The target was a pentraxin family member from Poeciliinae.

Target sequence: YQMLLLLLLVASCAAIPQNLQGKMFTFPEQTNTAHVRLTTSRQNFNAVTVCFRFFTDLSREYSLFSLAVPSVYNGFLFYKSLNSFDVCVRNTCPKFEGLDFKLNKWHSVCGTWEAASGLAQLWLNGQPSSRKPASKSNINGSIIIALGQDQDSHGGAFDAKQSFVGMMSDLHMWDYRLSPCEIREYATEFGYAKGNVLNWNSLEFQTTGTVLIENNLKNCQ

Starting minibinder sequence: GDDDEADEIVEAFDWDFLASPPFLRFPAGKLKMALREFLRSDDEEERERLRKRMRNQLESMRAQLKEQAEEEDQERFERFMERMLELIQ

Predicted complex (target, then binder):
């Protein structure tokens, strides 16, 4: 069967880890299809830290990082509302207002959560917010992680009005809460962070739709 | 369709009940928006996408309520869900 062999070849090439040092993802258009799916073998979390950098001129709401499990589609979500960043943990979405976010600037963002305290916290450019109640329940199940789209199903049901347009880089994920010093170091340093769940320098990902991998704009070449 | 009629239908659901638990507030807001878009749309592909999204959200809400809510609230949600599924079928 010629068709079976072709399907096997496509499947075997889909998930090779890559070093994206010096690179960024570019999401140039508003769509309900364009996203980056990230893969990890980790599926159960009693704590999470996710850090990344992003740049956008969007004045509307959008999804940056969406982690879904079969029973809870907003397992861990970075969502930008008009006047806040929202960090959802198992669909509970504390809002972090009053942060120094500006259009057309690179920002670093870290979101932390621990089930033991139930508290979530957002850090923008190394500056902390208040710690706020989210969920005391673990994030368990077969996870799907999407950049640039909000999951309203397990792996899909995207809404173009919530899609990210802009650039993202330096994404890392840990299964523990980073210390304040580690988060400040991430905000002021490049290339030193190494997530033990997702690591930008060895990232397993697949793009769908119009998503470009380009040299990071801080490169002068 | 008639935007006033769609808004009346949407507001006939008890959104305050649905949004009262913190873990349902965000999904409830998205569900309400999806229902309004569904009732205003005459594009069958868009309607089917929205129908599937609403079913998925209702199933996810049901699962969380089973974990975290009293039986009375679970039964009240089942009635909410049944009424919405009949409307969008």

All structures and binding changes here came from a computational model, not from measurement.

## Step 1: Positions 33 and 37

For binding to the target, swapping M to F at position 33 and E to A at position 37 was predicted to be harmful. On the binder's helix 3, M33 had grazed target Q162, while E37 had formed a salt bridge with target K161 despite lying near acidic D159. The variant could not be placed reliably, so its contacts were unknown. The missing charge or the added ring may have been responsible. The starting design remained the parent, the best so far.

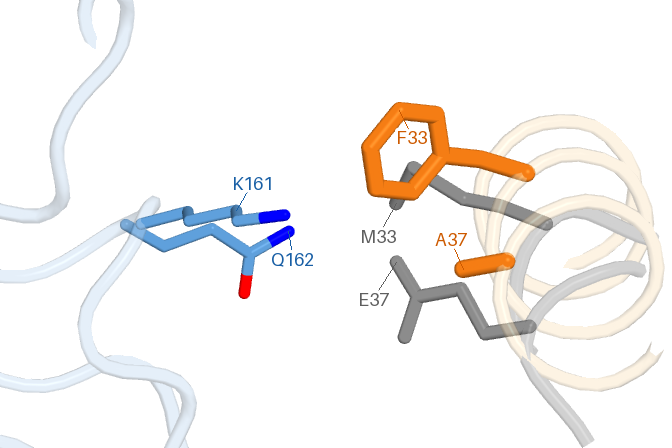
E to A at position 37 and M to F at position 33, with old side chains gray, new ones orange, and target K161 and Q162 blue. Only one of the repeated predictions is pictured each time, with dashes for its possible hydrogen bonds; only those that persist from model to model count as bonds in the text.

## Step 2: Positions 22 and 30

My read on P to N at position 22 with K to Y at position 30 was a probable loss in predicted affinity. Binder loop residue P22 had only brushed target N91 and T92, whereas K30 on helix 3 had paired with target D150 and D152 and hydrogen-bonded to Q162. Tyrosine offered those acids no positive charge, a plausible cause, but no dependable complex emerged to check this. The parent stayed.

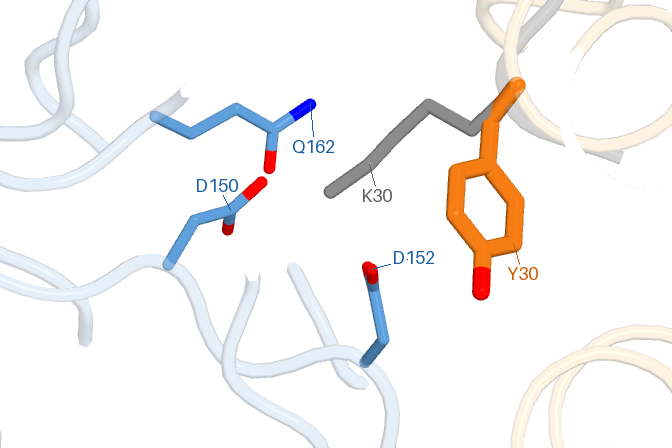
K to Y at position 30, overlaid on the parent's pose, with target D150, D152 and Q162.

## Step 3: Positions 23 and 67

When introduced into this binder, F to G at position 23 and E to G at position 67 impaired modelled binding. Binder loop residue F23 had made a backbone hydrogen bond to target T92, and E67 on helix 4 a salt bridge to target R90. Glycine removed that charge and may have loosened both loop and helix, though the variant's placement was too uncertain to tell. Neither swap was kept.

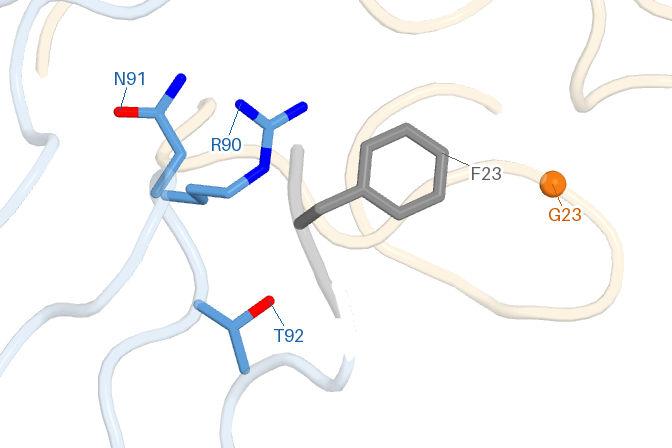
F to G at position 23, overlaid on the parent's pose, with target R90, N91 and T92.

## Step 4: Positions 23 and 56

Against the parent, F to Y at position 23 with N to G at position 56 likely tied on predicted binding. Binder Y23 skimmed target R90, N91 and T92 without the backbone hydrogen bond. On helix 4, G56 gave up asparagine's packing against target Y73, and binder R53 lost its hydrogen bond to the target F158 backbone. The contacts did not explain why these losses cost so little. The parent was retained.

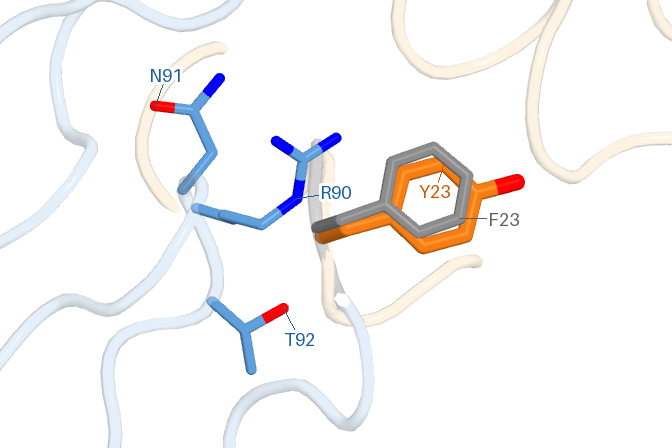
F to Y at position 23, with target R90, N91 and T92.

## Step 5: Positions 23 and 33

For binding to the target, F to Y at position 23 with M to R at position 33 was computed to be beneficial. Binder Y23 kept the backbone hydrogen bond to target T92. Binder R33 lightly touched target Q162, as methionine had, and now also E61. Attraction to that acid may have helped, but neither swap was tested alone. This variant became the parent.

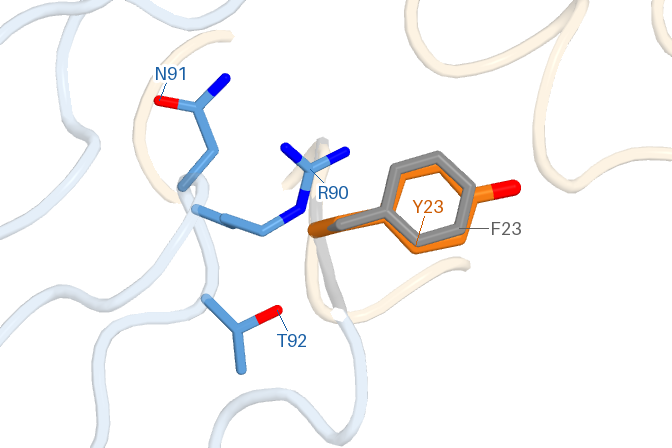
F to Y at position 23, shown beside target R90, N91 and T92.

## Step 6: Position 23

My read on Y to W at position 23 was a probable drop in modelled affinity. The binder's backbone hydrogen bond to target T92 disappeared, leaving only glancing contact with target R90, N91 and T92. The larger ring may have sat awkwardly against this polar loop. Tyrosine stayed.

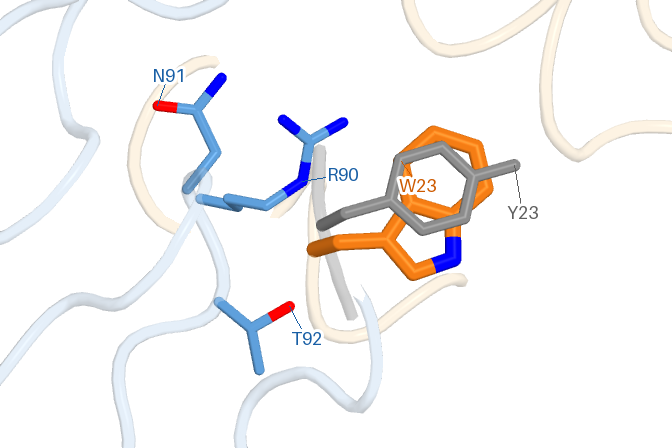
Y to W at position 23, with target R90, N91 and T92.

## Step 7: Position 27

When introduced into this binder, P to I at position 27 improved predicted binding. Both side chains rested against target N91. Elsewhere, binder Y23 lost its hydrogen bond to target T92, R53 its salt bridge to target D152, and Q64 its packing against target V72, so the contacts did not explain the gain. Isoleucine, which has the backbone NH that proline lacks, may have suited helix 3 better. The swap was carried forward.

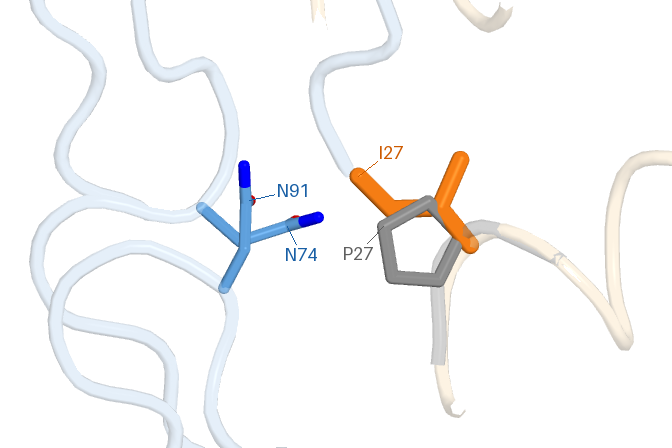
P to I at position 27, with target N74 and N91.

## Step 8: Positions 23 and 56

Against the parent, Y to K at position 23 with N to R at position 56 likely lost heavily on computed binding. Binder K23 settled against target T92, and R25 gained a salt bridge to target D86. However, the parent's N56 had hydrogen-bonded to the target D152 backbone, which R56 did not. Binder F26, R53 and S60 also lost contacts with target N74, D152 and S71, respectively, suggesting that the interface had shifted. Both swaps were dropped.

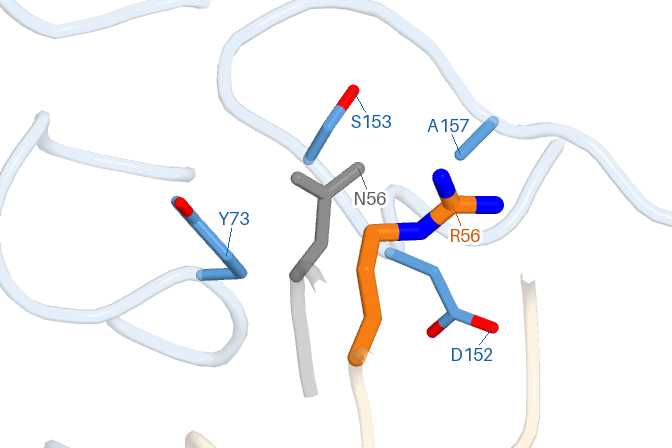
N to R at position 56, with target Y73, D152, S153 and A157.

## Step 9: Position 57

For binding to the target, Q to Y at position 57 was predicted to be harmful. On binder helix 4, glutamine had scarcely reached target D152, while tyrosine leaned on it and formed a hydrogen bond. Yet binder S60 lost its hold on target S71 and Y73. The long aromatic side chain may have gained its local contact by displacing the helix. The parent stayed.

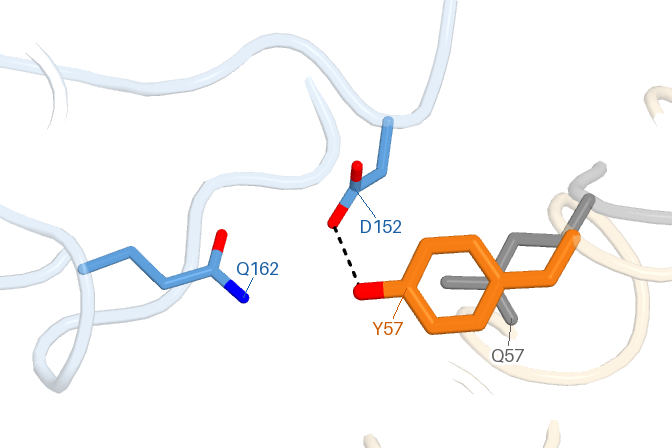
Q to Y at position 57, with target D152 and Q162.

## Step 10: Position 30

My read on K to N at position 30 was a probable large loss in predicted affinity. Binder N30 hydrogen-bonded to target D150 and Q162, but lysine's salt bridges to target D150 and D152 were gone, as was binder N56's bond to the D152 backbone. This single swap suggested that a short, neutral side chain could not replace a positive charge beside two acids. Lysine was retained.

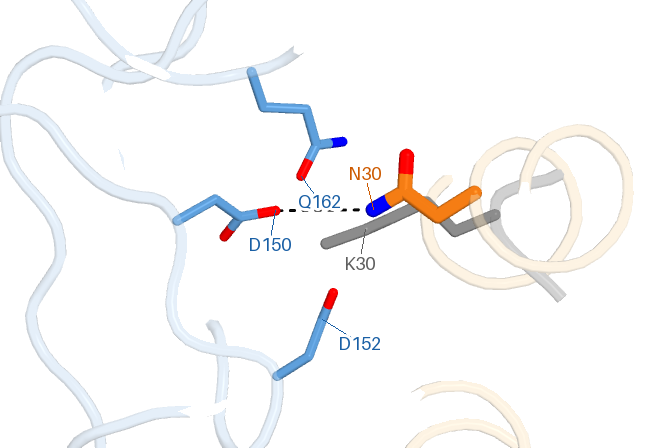
K to N at position 30, with target D150, D152 and Q162.

## Step 11: Positions 22 and 53

When introduced together, P to S at position 22 and R to K at position 53 impaired modelled binding. Binder position 22 remained at the fringe of the interface. On helix 4, K53 formed salt bridges with target D152 and D159, but lacked arginine's packing against D159 and its hydrogen bond to the target F158 backbone. Charge alone may have been insufficient, although losing proline could also have loosened the loop. Neither swap was kept.

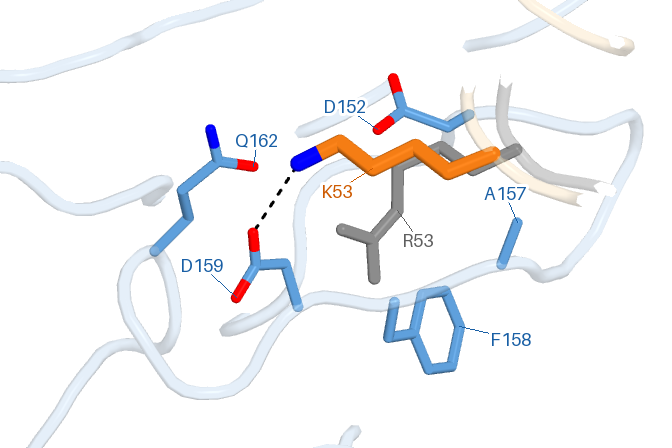
R to K at position 53, with target D152, A157, F158, D159 and Q162.

## Step 12: Position 53

Against the parent, R to Y at position 53 likely lost by a wide margin on predicted binding. Binder Y53 still lay against target D152, but the contacts with target D159 and F158 vanished, along with binder N56's hydrogen bond to D152. As in the previous step, this acidic loop seemed to prefer arginine's broad, charged tip. The parent stayed.

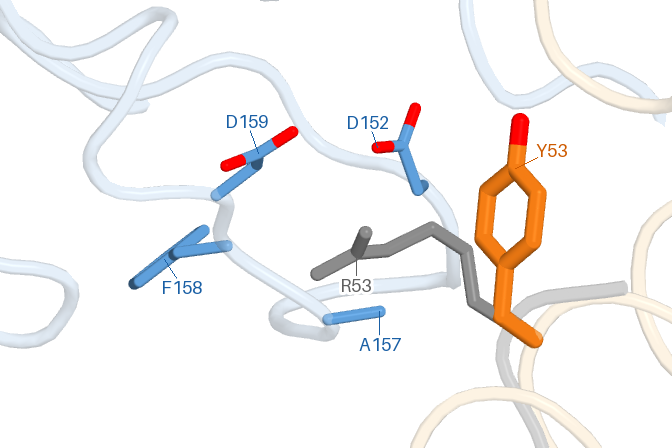
R to Y at position 53, with target D152, A157, F158 and D159.

## Step 13: Positions 26 and 64

For binding to the target, F to V at position 26 with Q to V at position 64 was computed to be very harmful. On binder helix 3, F26 had covered a largely nonpolar patch of target N74, L77, Y79, C88 and C93; valine reached only Y79, D86 and C93. On helix 4, V64 still met target N91, but S60 lost its contacts with target S71 and Y73, and E67 its salt bridge to target R90. An underfilled patch, a disturbed helix or both could have explained the loss. Both swaps were discarded.

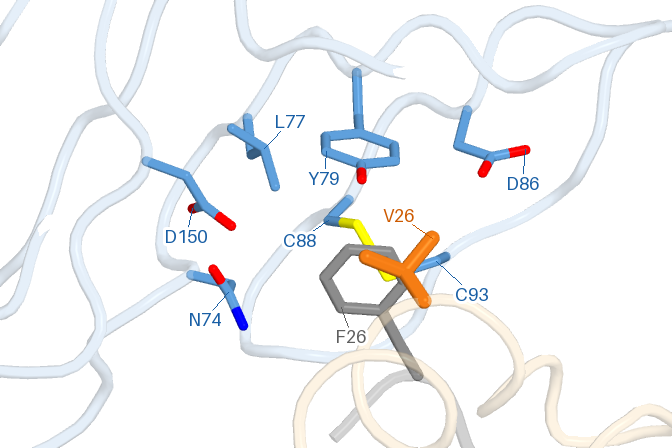
F to V at position 26, with target N74, L77, Y79, D86, C88 and C93.

## Step 14: Positions 49 and 56

My read on R to H at position 49 with N to G at position 56 was a probable gain in predicted affinity. On binder helix 4, R49 had merely brushed target N32, whereas H49 nestled against target A157 and hydrogen-bonded to the F158 backbone. Binder R53 traded its contacts with target D152 and F158 for packing against A157, and G56 gave up the bond to D152. Histidine's new contacts may have helped, but the swaps were not separated. Both entered the parent.

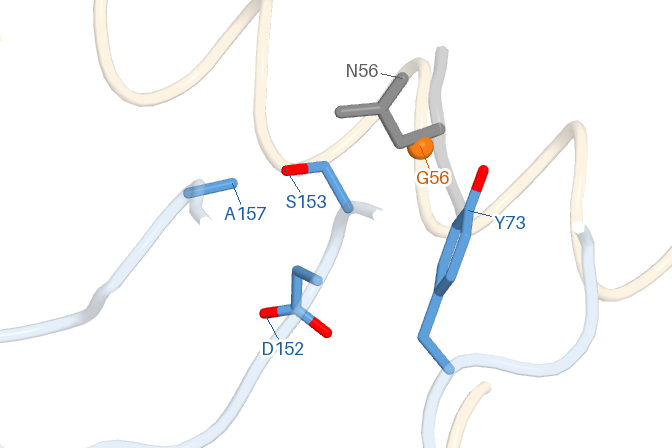
N to G at position 56, with target Y73, D152, S153 and A157.

## Step 15: Positions 50 and 57

When introduced into this binder, L to I at position 50 and Q to H at position 57 improved computed binding. Neither residue at position 50 of helix 4 made lasting contact with the target. In this parent, Q57 already lay against target D152 and hydrogen-bonded to it, and H57 did the same. Binder K30 regained its hydrogen bond to target Q162 and R53 its packing against D152, while H49 lost its bond to target F158. Histidine may have fitted where the longer tyrosine had not, but the contacts offered no clear cause. Both swaps were kept.

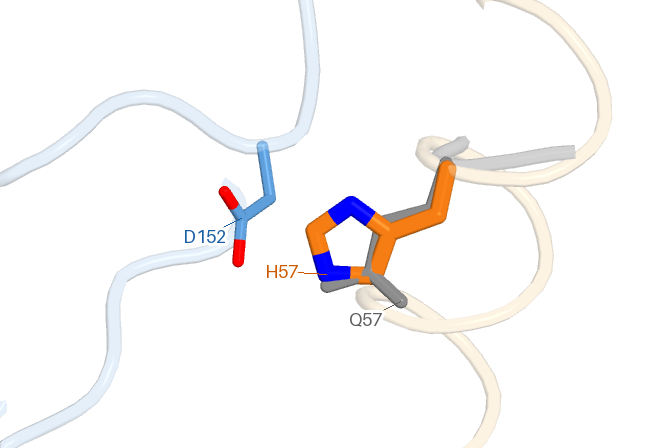
Q to H at position 57, with target D152.

## What the predictions favored

The design from step 15 was the best overall, with far better predicted binding than the start. It carried Y23, I27, R33, H49, I50, G56 and H57.

Final sequence: GDDDEADEIVEAFDWDFLASPPYLRFIAGKLKRALREFLRSDDEEEREHIRKRMRGHLESMRAQLKEQAEEEDQERFERFMERMLELIQ

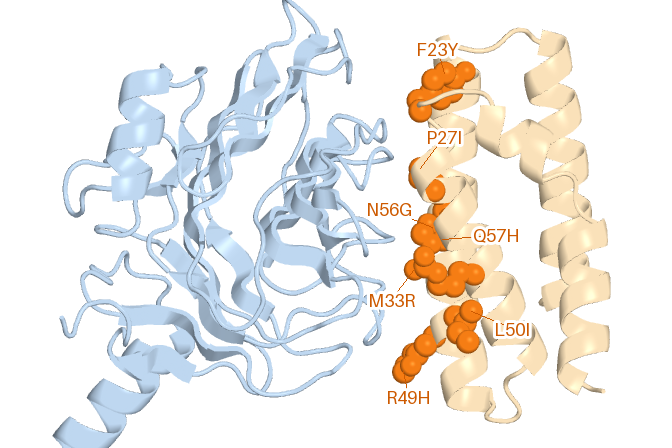
The final complex, with the target pale blue, the binder pale orange, and side chains that differ from the start as orange spheres.

The predictions favored positive side chains facing the target's acidic loop: lysine at binder position 30 for target D150 and D152, and arginine at 53 for target D159. They also favored isoleucine at 27 against target N91 and, on evidence from a paired swap, a large hydrophobic ring at 26 over the patch around target L77 and Y79.

Around this core, binder R33, E37 and E67 paired with oppositely charged target E61, K161 and R90. Polar binder residues added hydrogen bonds: H57 to target D152, E59 to target Y73, S60 to target S71 and N91, and Q64 to target R90.

The predictions argued against neutral replacements at binder positions 30 and 53, tryptophan at 23, tyrosine at 57 and, less certainly, a small side chain at 26. Above all, they favored keeping the acidic loop matched with positive charge and the nonpolar patch covered.